User: An arginine stands out at this site, just past two closely spaced prolines in a loop. The target is an enterobacterial protein containing a fimbrial-type adhesion domain.

Target sequence: MKKQILKTCAIAALCLGGMSQAIAEEVSAGTLTVSSSVTAETCKFAAIEPVSLTALVSDFTGKAEGTILANTQKFVTIKTEKCPLWNSAKSAKLTVSGTAAGPGGAYFQLVNNTGNAAISDHAVGLTMNDKPVPRGAAINLKDPQYSPGVAGDNAITLKVGLVKIGTAAVVGAADSKANLTVKVAYD

Starting minibinder: DEAERAMRVMYRGMTEQYRAEYGLSDEEIERIVDAYMENYKNPDKFNPEMKRKGDKWFVEKYKKAQ

Modelled complex:
Amino acid sequence: MKKQILKTCAIAALCLGGMSQAIAEEVSAGTLTVSSSVTAETCKFAAIEPVSLTALVSDFTGKAEGTILANTQKFVTIKTEKCPLWNSAKSAKLTVSGTAAGPGGAYFQLVNNTGNAAISDHAVGLTMNDKPVPRGAAINLKDPQYSPGVAGDNAITLKVGLVKIGTAAVVGAADSKANLTVKVAYD
Amino acid sequence: DEAERAMRVMYRGMTEQYRAEYGLSDEEIERIVDAYMENYKNPDKFNPEMKRKGDKWFVEKYKKAQ
């Protein structure tokens, strides 16, 4: 049997549950689907529960492209099991991947739950410690800008929120979801 | 490079939220974004006062830094 000893110890994706159909004052929220990669006797993420976001159409009124709606943000805490503690490792780098949306591909695409059609006027955006976490960027978990306020050296806390993309006004939409994959690589 | 572009995009989106409140020009927006990107790329130069005072202080400081 081949035993694989890798610096990448935990893989997880966030899942956002389905939300109510939007009405005139309400916009569907995104859903993150979380998936994990589990290998025997190795570092992994604990199970991550789906996150559901809600917003009203009026929450997007007057918002410029790239605006993450603070009132839609929710914390997601992701814990590791059997992983090196961040402070004990030489490096610990977080990367969140998913389908690109918005300018620079920095945000995560929402698709409607029924036909998987892309949502064109809003997406999912991530922050950690109120700093940007763009799609695909390596975030150094030992960087003081990102590392404060995390419980222990085995957990990360992200804020997940809806972000305005494009210039078209947001209108009510069907329930939607996004699938994000979270990885932490250790040296 | 791709990740750096994405980071810049997100900082630009964040800074745009302050455009009307601070009367920012396009040049001022890019100057502020450049300052954010410098902090991202050089974490050993992290300024604790920036964290304490928040983004409004950061925007106000770098709006005029030339």
């Amino acid at each position: 049997m081949k035993k694989q000893i890798l610096k990448t110890c935990a893989i997880a994706a966030l899942c956002l549950g389905g939300m109510s159909q939007a009405i005139a004052e309400e916009v569907s929220a995104g859903t993150l689907t979380v998936s994990s990669s589990v290998t025997a006797e190795t570092c992994k993420f604990a199970a991550i529960e789906p996150v559901s976001l809600t917003a009203l159409v009026s929450d997007f009124t007057g918002k410029a492209e790239g605006t993450i709606l603070a009132n839609t943000q929710k914390f997601v805490t992701i814990k590791t099991e059997k992983c090196p503690l961040w402070n004990s490792a030489k490096s610990a780098k977080l990367t969140v991947s998913g389908t690109a949306a918005g300018p620079g591909g920095a945000y995560f695409q929402l698709v409607n739950n029924t036909g998987n059609a892309a949502i064109s006027d809003h997406a999912v955006g991530l922050t950690m410690n109120d700093k940007p976490v763009p799609r695909g960027a390596a975030i150094n978990l030992k960087d003081p800008q990102y590392s404060p306020g995390v419980a222990g050296d085995n957990a990360i806390t992200l804020k997940v929120g809806l972000v305005k993309i494009g210039t078209a006004a947001v209108v009510g939409a069907a329930d939607s979801k996004a699938n994000l994959t979270v990885k932490v690589a250790y040296d | 490079d791709e990740a750096e572009r994405a980071m810049r995009v997100m900082y630009r989106g964040m800074t745009e939220q302050y455009r009307a409140e601070y009367g920012l020009s396009d040049e001022e927006i890019e100057r502020i974004v450049d300052a954010y990107m410098e902090n991202y790329k050089n974490p050993d130069k992290f300024n604790p006062e920036m964290k304490r005072k928040g983004d409004k202080w950061f925007v106000e400081k770098y709006k005029k830094a030339q």

What kind of evidence is there on mutating this binder?

Reply: Every structure and outcome here comes from structure prediction, with no binding measured. Each mutant is compared with the reference, the best design so far, which begins as the starting minibinder.

User: Binder M7, in helix 1, rests on target P132 and P134. What does M7I do?

Reply: It ranks far worse, and the prediction cannot place the binder reliably. Isoleucine branches near the backbone and may fit these prolines less readily than flexible methionine.

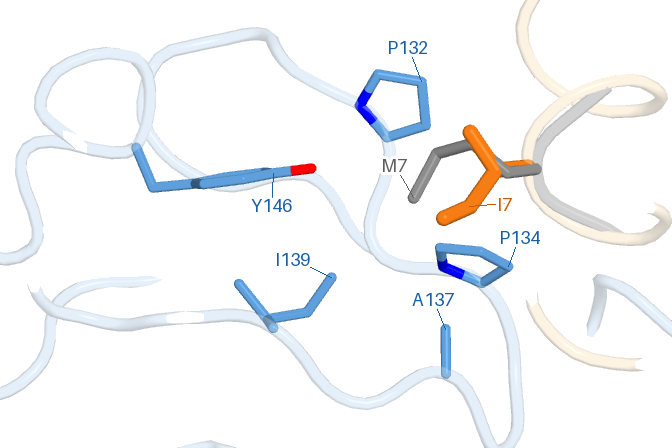
M7I near target P132 and P134, with the old side chain gray, the new one orange and target residues blue. These views use one predicted model apiece and draw its polar contacts as dashes; a bond that most other predictions lack is treated as absent in the text.

User: E2 forms a salt bridge with target R135, and A6 lies against target A106 and P134. What about E2W with A6E?

Reply: The modelled interface deteriorates sharply, leaving no dependable pose. Removing the charge pair or pushing a carboxylate against nonpolar residues could each be responsible.

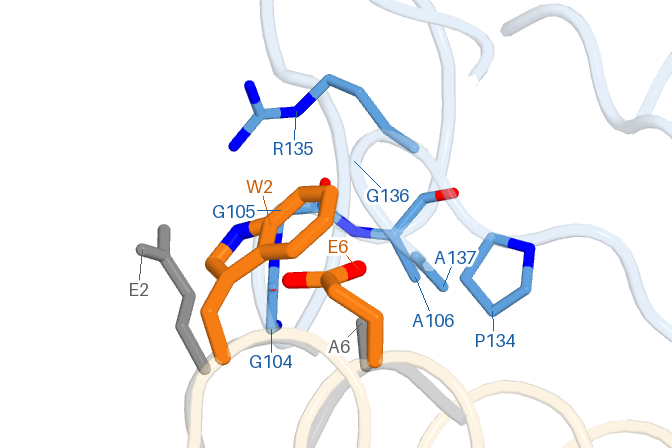
E2W and A6E near target A106, P134 and R135.

User: A3 touches target A137. How does A3W fare?

Reply: It ranks worse. Tryptophan still meets A137, but binder E2 loses its salt bridge, suggesting that the bulk disturbs this end of the helix.

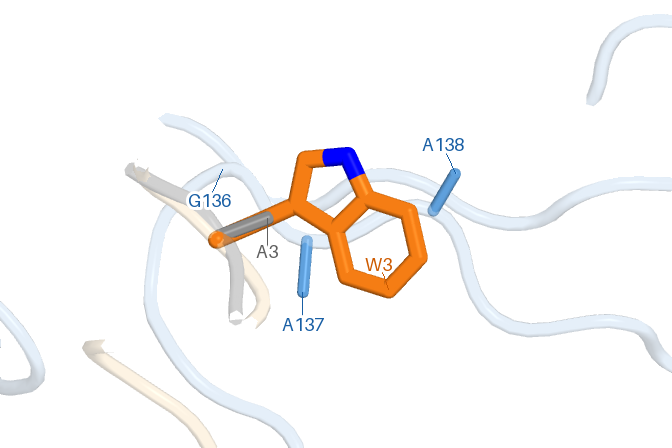
A3W beside target G136, A137 and A138.

User: G13 only grazes target E65 and G66. And G13H?

Reply: The modelled interface improves, and this mutant becomes the reference. Histidine lies against target E65, G66, P103 and Y107 and hydrogen-bonds to Y107, so its polar ring probably fills space that glycine leaves empty. Binder D55 also gains a salt bridge with target K131.

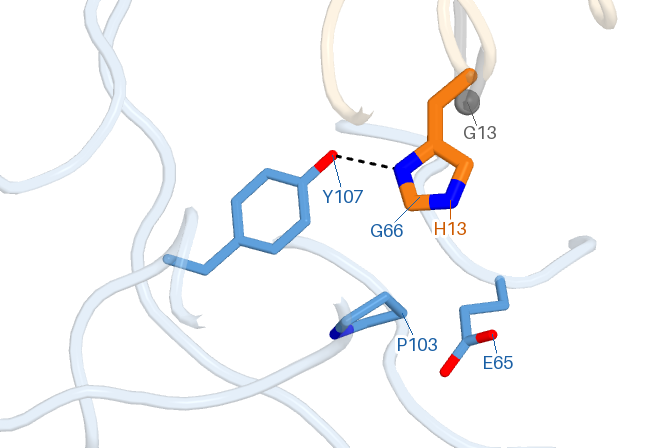
G13H among target E65, G66, P103 and Y107.

User: In helix 3, P43 contacts target D143, while N47 has no lasting partner. What comes of P43Y with N47F?

Reply: The pair ranks better, and both are carried forward. Y43 sits against target D143 and P144 and hydrogen-bonds to the K142 backbone, while F47 covers P144. Aromatic rings stack well on proline, which may outweigh the contacts lost at binder M7 and F46, but neither mutation can be credited separately.

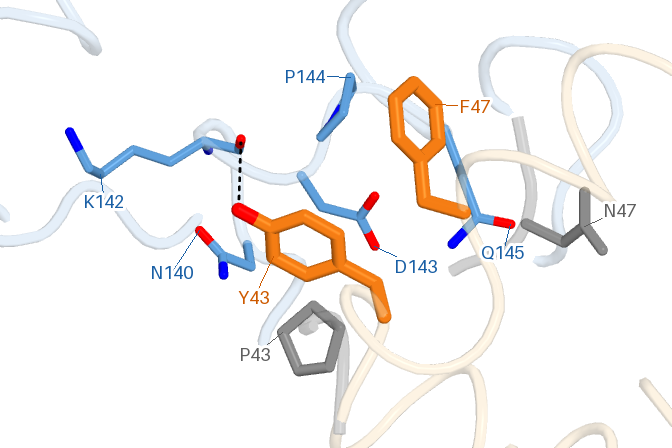
P43Y and N47F beside target K142, D143 and P144.

User: M14 leans on target P132. What happens with M14F?

Reply: The ranking is essentially unchanged, so the reference stays. Phenylalanine also reaches target I68 and T127, and the contacts don't explain why this brings no gain.

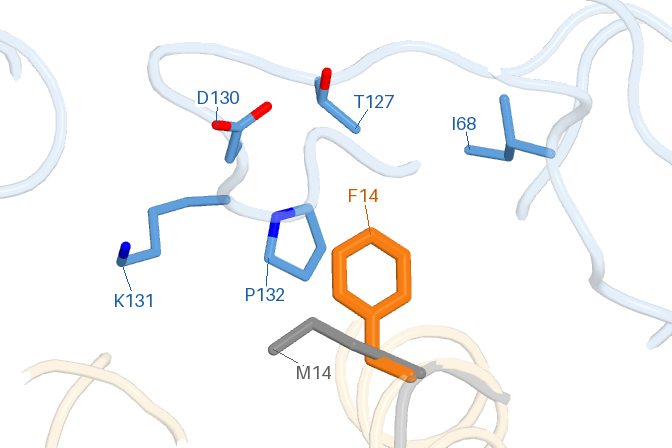
M14F near target I68, T127 and P132.

User: Suppose M14F is paired with K51R, where the lysine has no consistent target contact?

Reply: Again the result is about level, and neither is kept. F14 meets target T127 and P132, while R51, like the lysine, finds no regular partner and probably adds little.

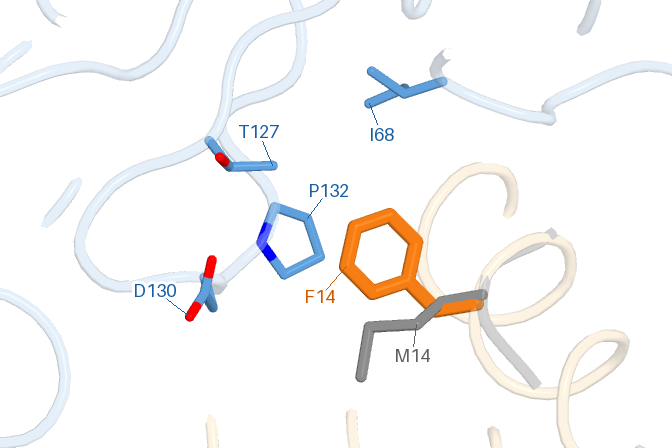
M14F near target I68, T127 and P132.

User: M10 nestles against target Y107, P132 and P134. What does M10A do?

Reply: The modelled interface deteriorates. Alanine keeps the prolines but loses Y107, and binder A3, A6 and H13 shed contacts too. Methionine's length likely helps seat the whole helix.

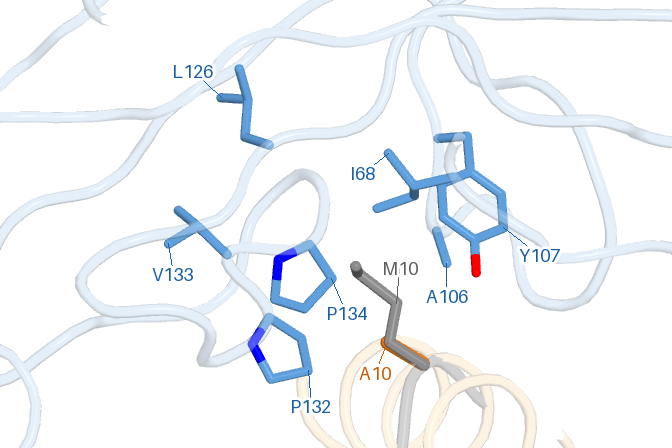
M10A facing target Y107, P132 and P134.

User: H13 sits among target E65, G66, P103 and Y107, and M50 touches target Q145. How about H13G with M50G?

Reply: This mutant ranks far worse. G13 has no stable contact, G50 only brushes target P144, and binder F47 leaves P144, although binder R52 finds target N129. Both glycines remove packing and may loosen their helices, so either could contribute.

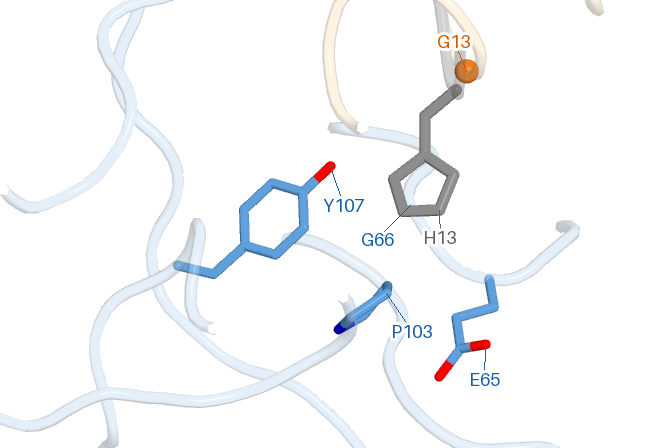
H13G near target E65, G66, P103 and Y107.

User: In the current reference, M7 rests on target P134. What about M7F?

Reply: It ranks worse. The ring spans target P132, P134, A137 and I139, but binder M14 loses P132 and M50 loses Q145. As with isoleucine, a less adaptable side chain may shift how the binder sits.

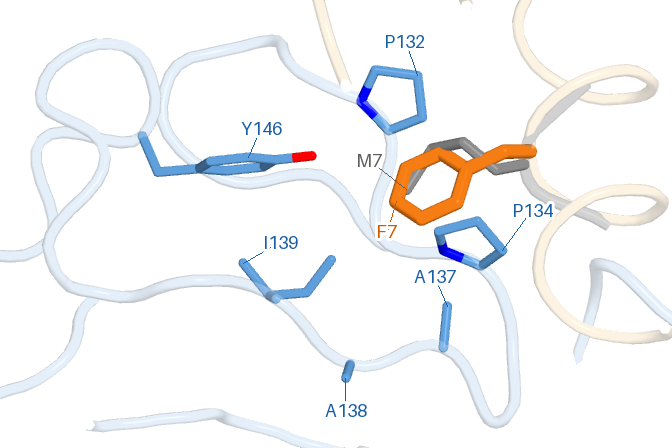
M7F near target P132, P134, A137 and I139.

User: A3 touches target A137, and N39, in helix 2, hydrogen-bonds to target Q145. What follows from A3Q with N39L?

Reply: The modelled interface deteriorates. Q3 keeps A137 and adds a hydrogen bond to the target A138 backbone, while L39 can only rest against Q145. Binder H13 also loses its bond to Y107 and some packing. The lost bonds may explain the drop, but neither mutation is tested alone.

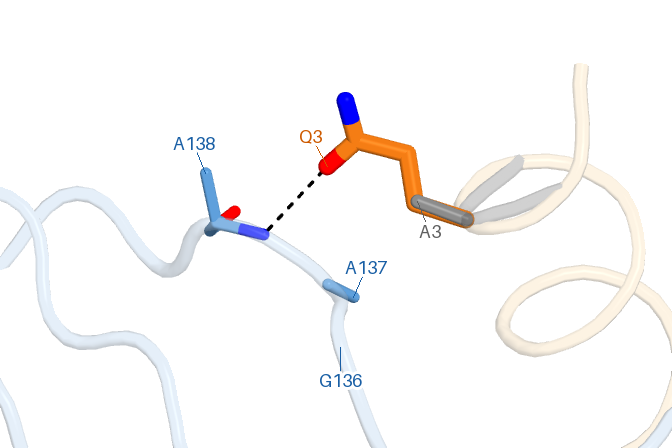
A3Q beside target G136, A137 and A138.

User: What if E2W and A3L replace the residues that meet target R135 and A137, respectively?

Reply: The mutant ranks far worse, with no trustworthy binding pose. Both mutants containing E2W behave this way, which casts suspicion on it, though crowding at position 3 could contribute here.

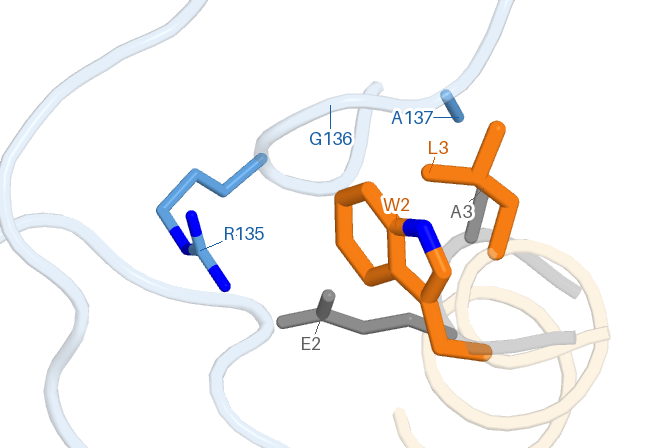
E2W and A3L near target R135, G136 and A137.

User: And H13G alone, replacing the ring that hydrogen-bonds to target Y107?

Reply: The modelled interface deteriorates steeply. Glycine merely skims target G66, and binder V9 and M50 lose contacts. This mutation is enough for a large drop without M50G, supporting the idea that histidine anchors helix 1.

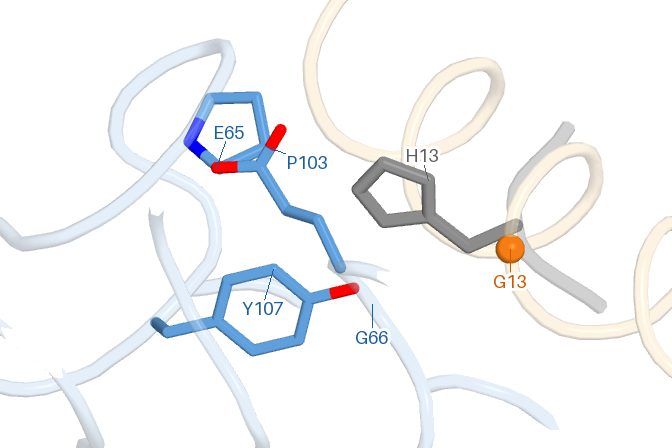
H13G beside target E65, G66, P103 and Y107.

User: A6 lies on target A106 and P134, and Y40 hydrogen-bonds to the target A138 backbone. What do A6R and Y40F do together?

Reply: They rank worse. R6 hydrogen-bonds to the backbones of target G104 and R135, but brings its positive charge close to R135, and binder E2 loses its salt bridge. F40 touches target Y146 but lacks the hydroxyl for the old bond. Repulsion, the missing hydroxyl or both may be the cause.

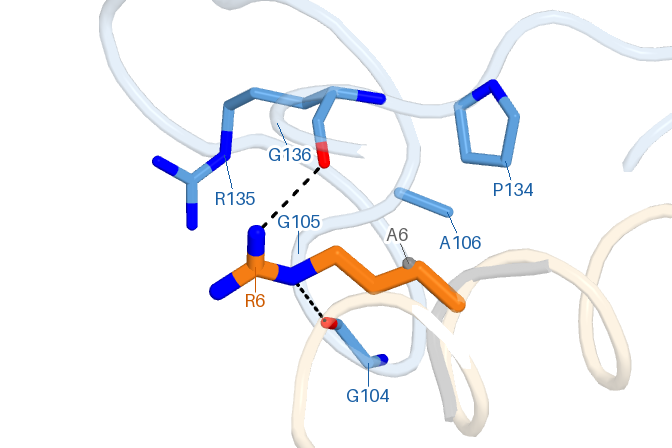
A6R near target G104, A106, P134 and R135.

User: Y11 and M14 both contact target P132. How does Y11N with M14F fare?

Reply: The modelled interface improves, and the mutant becomes the reference. N11 has only a glancing contact with P132, while F14 covers target I68, T127 and P132. Since M14F alone is neutral, Y11N seems to matter, by itself or in combination. Perhaps it relieves crowding around the proline, though the contacts don't establish that.

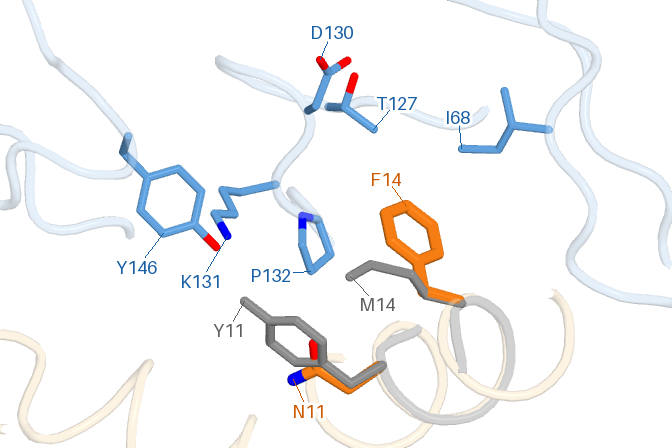
Y11N and M14F near target I68, T127 and P132.

User: Which design is best overall?

Reply: That one, carrying Y11N, G13H, M14F, P43Y and N47F. It ranks far better than the start, with a confidently predicted interface.

Final sequence: DEAERAMRVMNRHFTEQYRAEYGLSDEEIERIVDAYMENYKNYDKFFPEMKRKGDKWFVEKYKKAQ

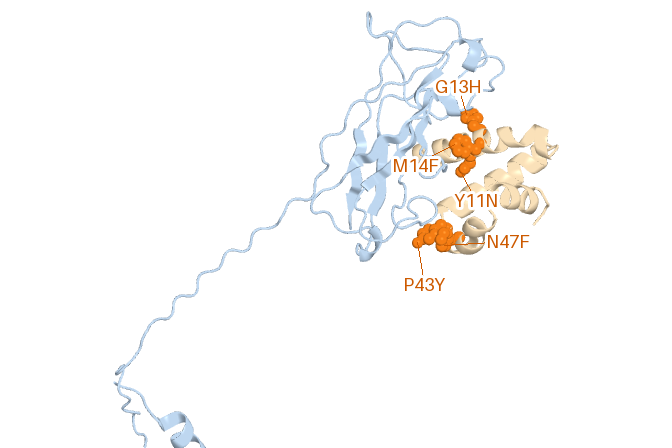
The final complex, with the target pale blue, the binder pale orange and the side chains that differ from the start as orange spheres.

User: So what does this target want from a binder?

Reply: The predictions favor a helix laid across target P132 and P134, with flexible methionines at binder positions 7 and 10 and histidine at 13 bonding to target Y107. Phenylalanine at 14 is favored in company with the smaller asparagine at 11.

On the target stretch from K142 to Q145, they favor aromatics at binder positions 43 and 47 as a pair. Binder N39 and Y40 supply hydrogen bonds that seem worth keeping, and D55 pairs with target K131.

They disfavor isoleucine or phenylalanine at 7, alanine at 10, glycine at 13 and bulk at 3. With less certainty, because these come only in pairs, they also argue against charge at 6 and tryptophan at 2, even though E2's salt bridge is absent from the final model.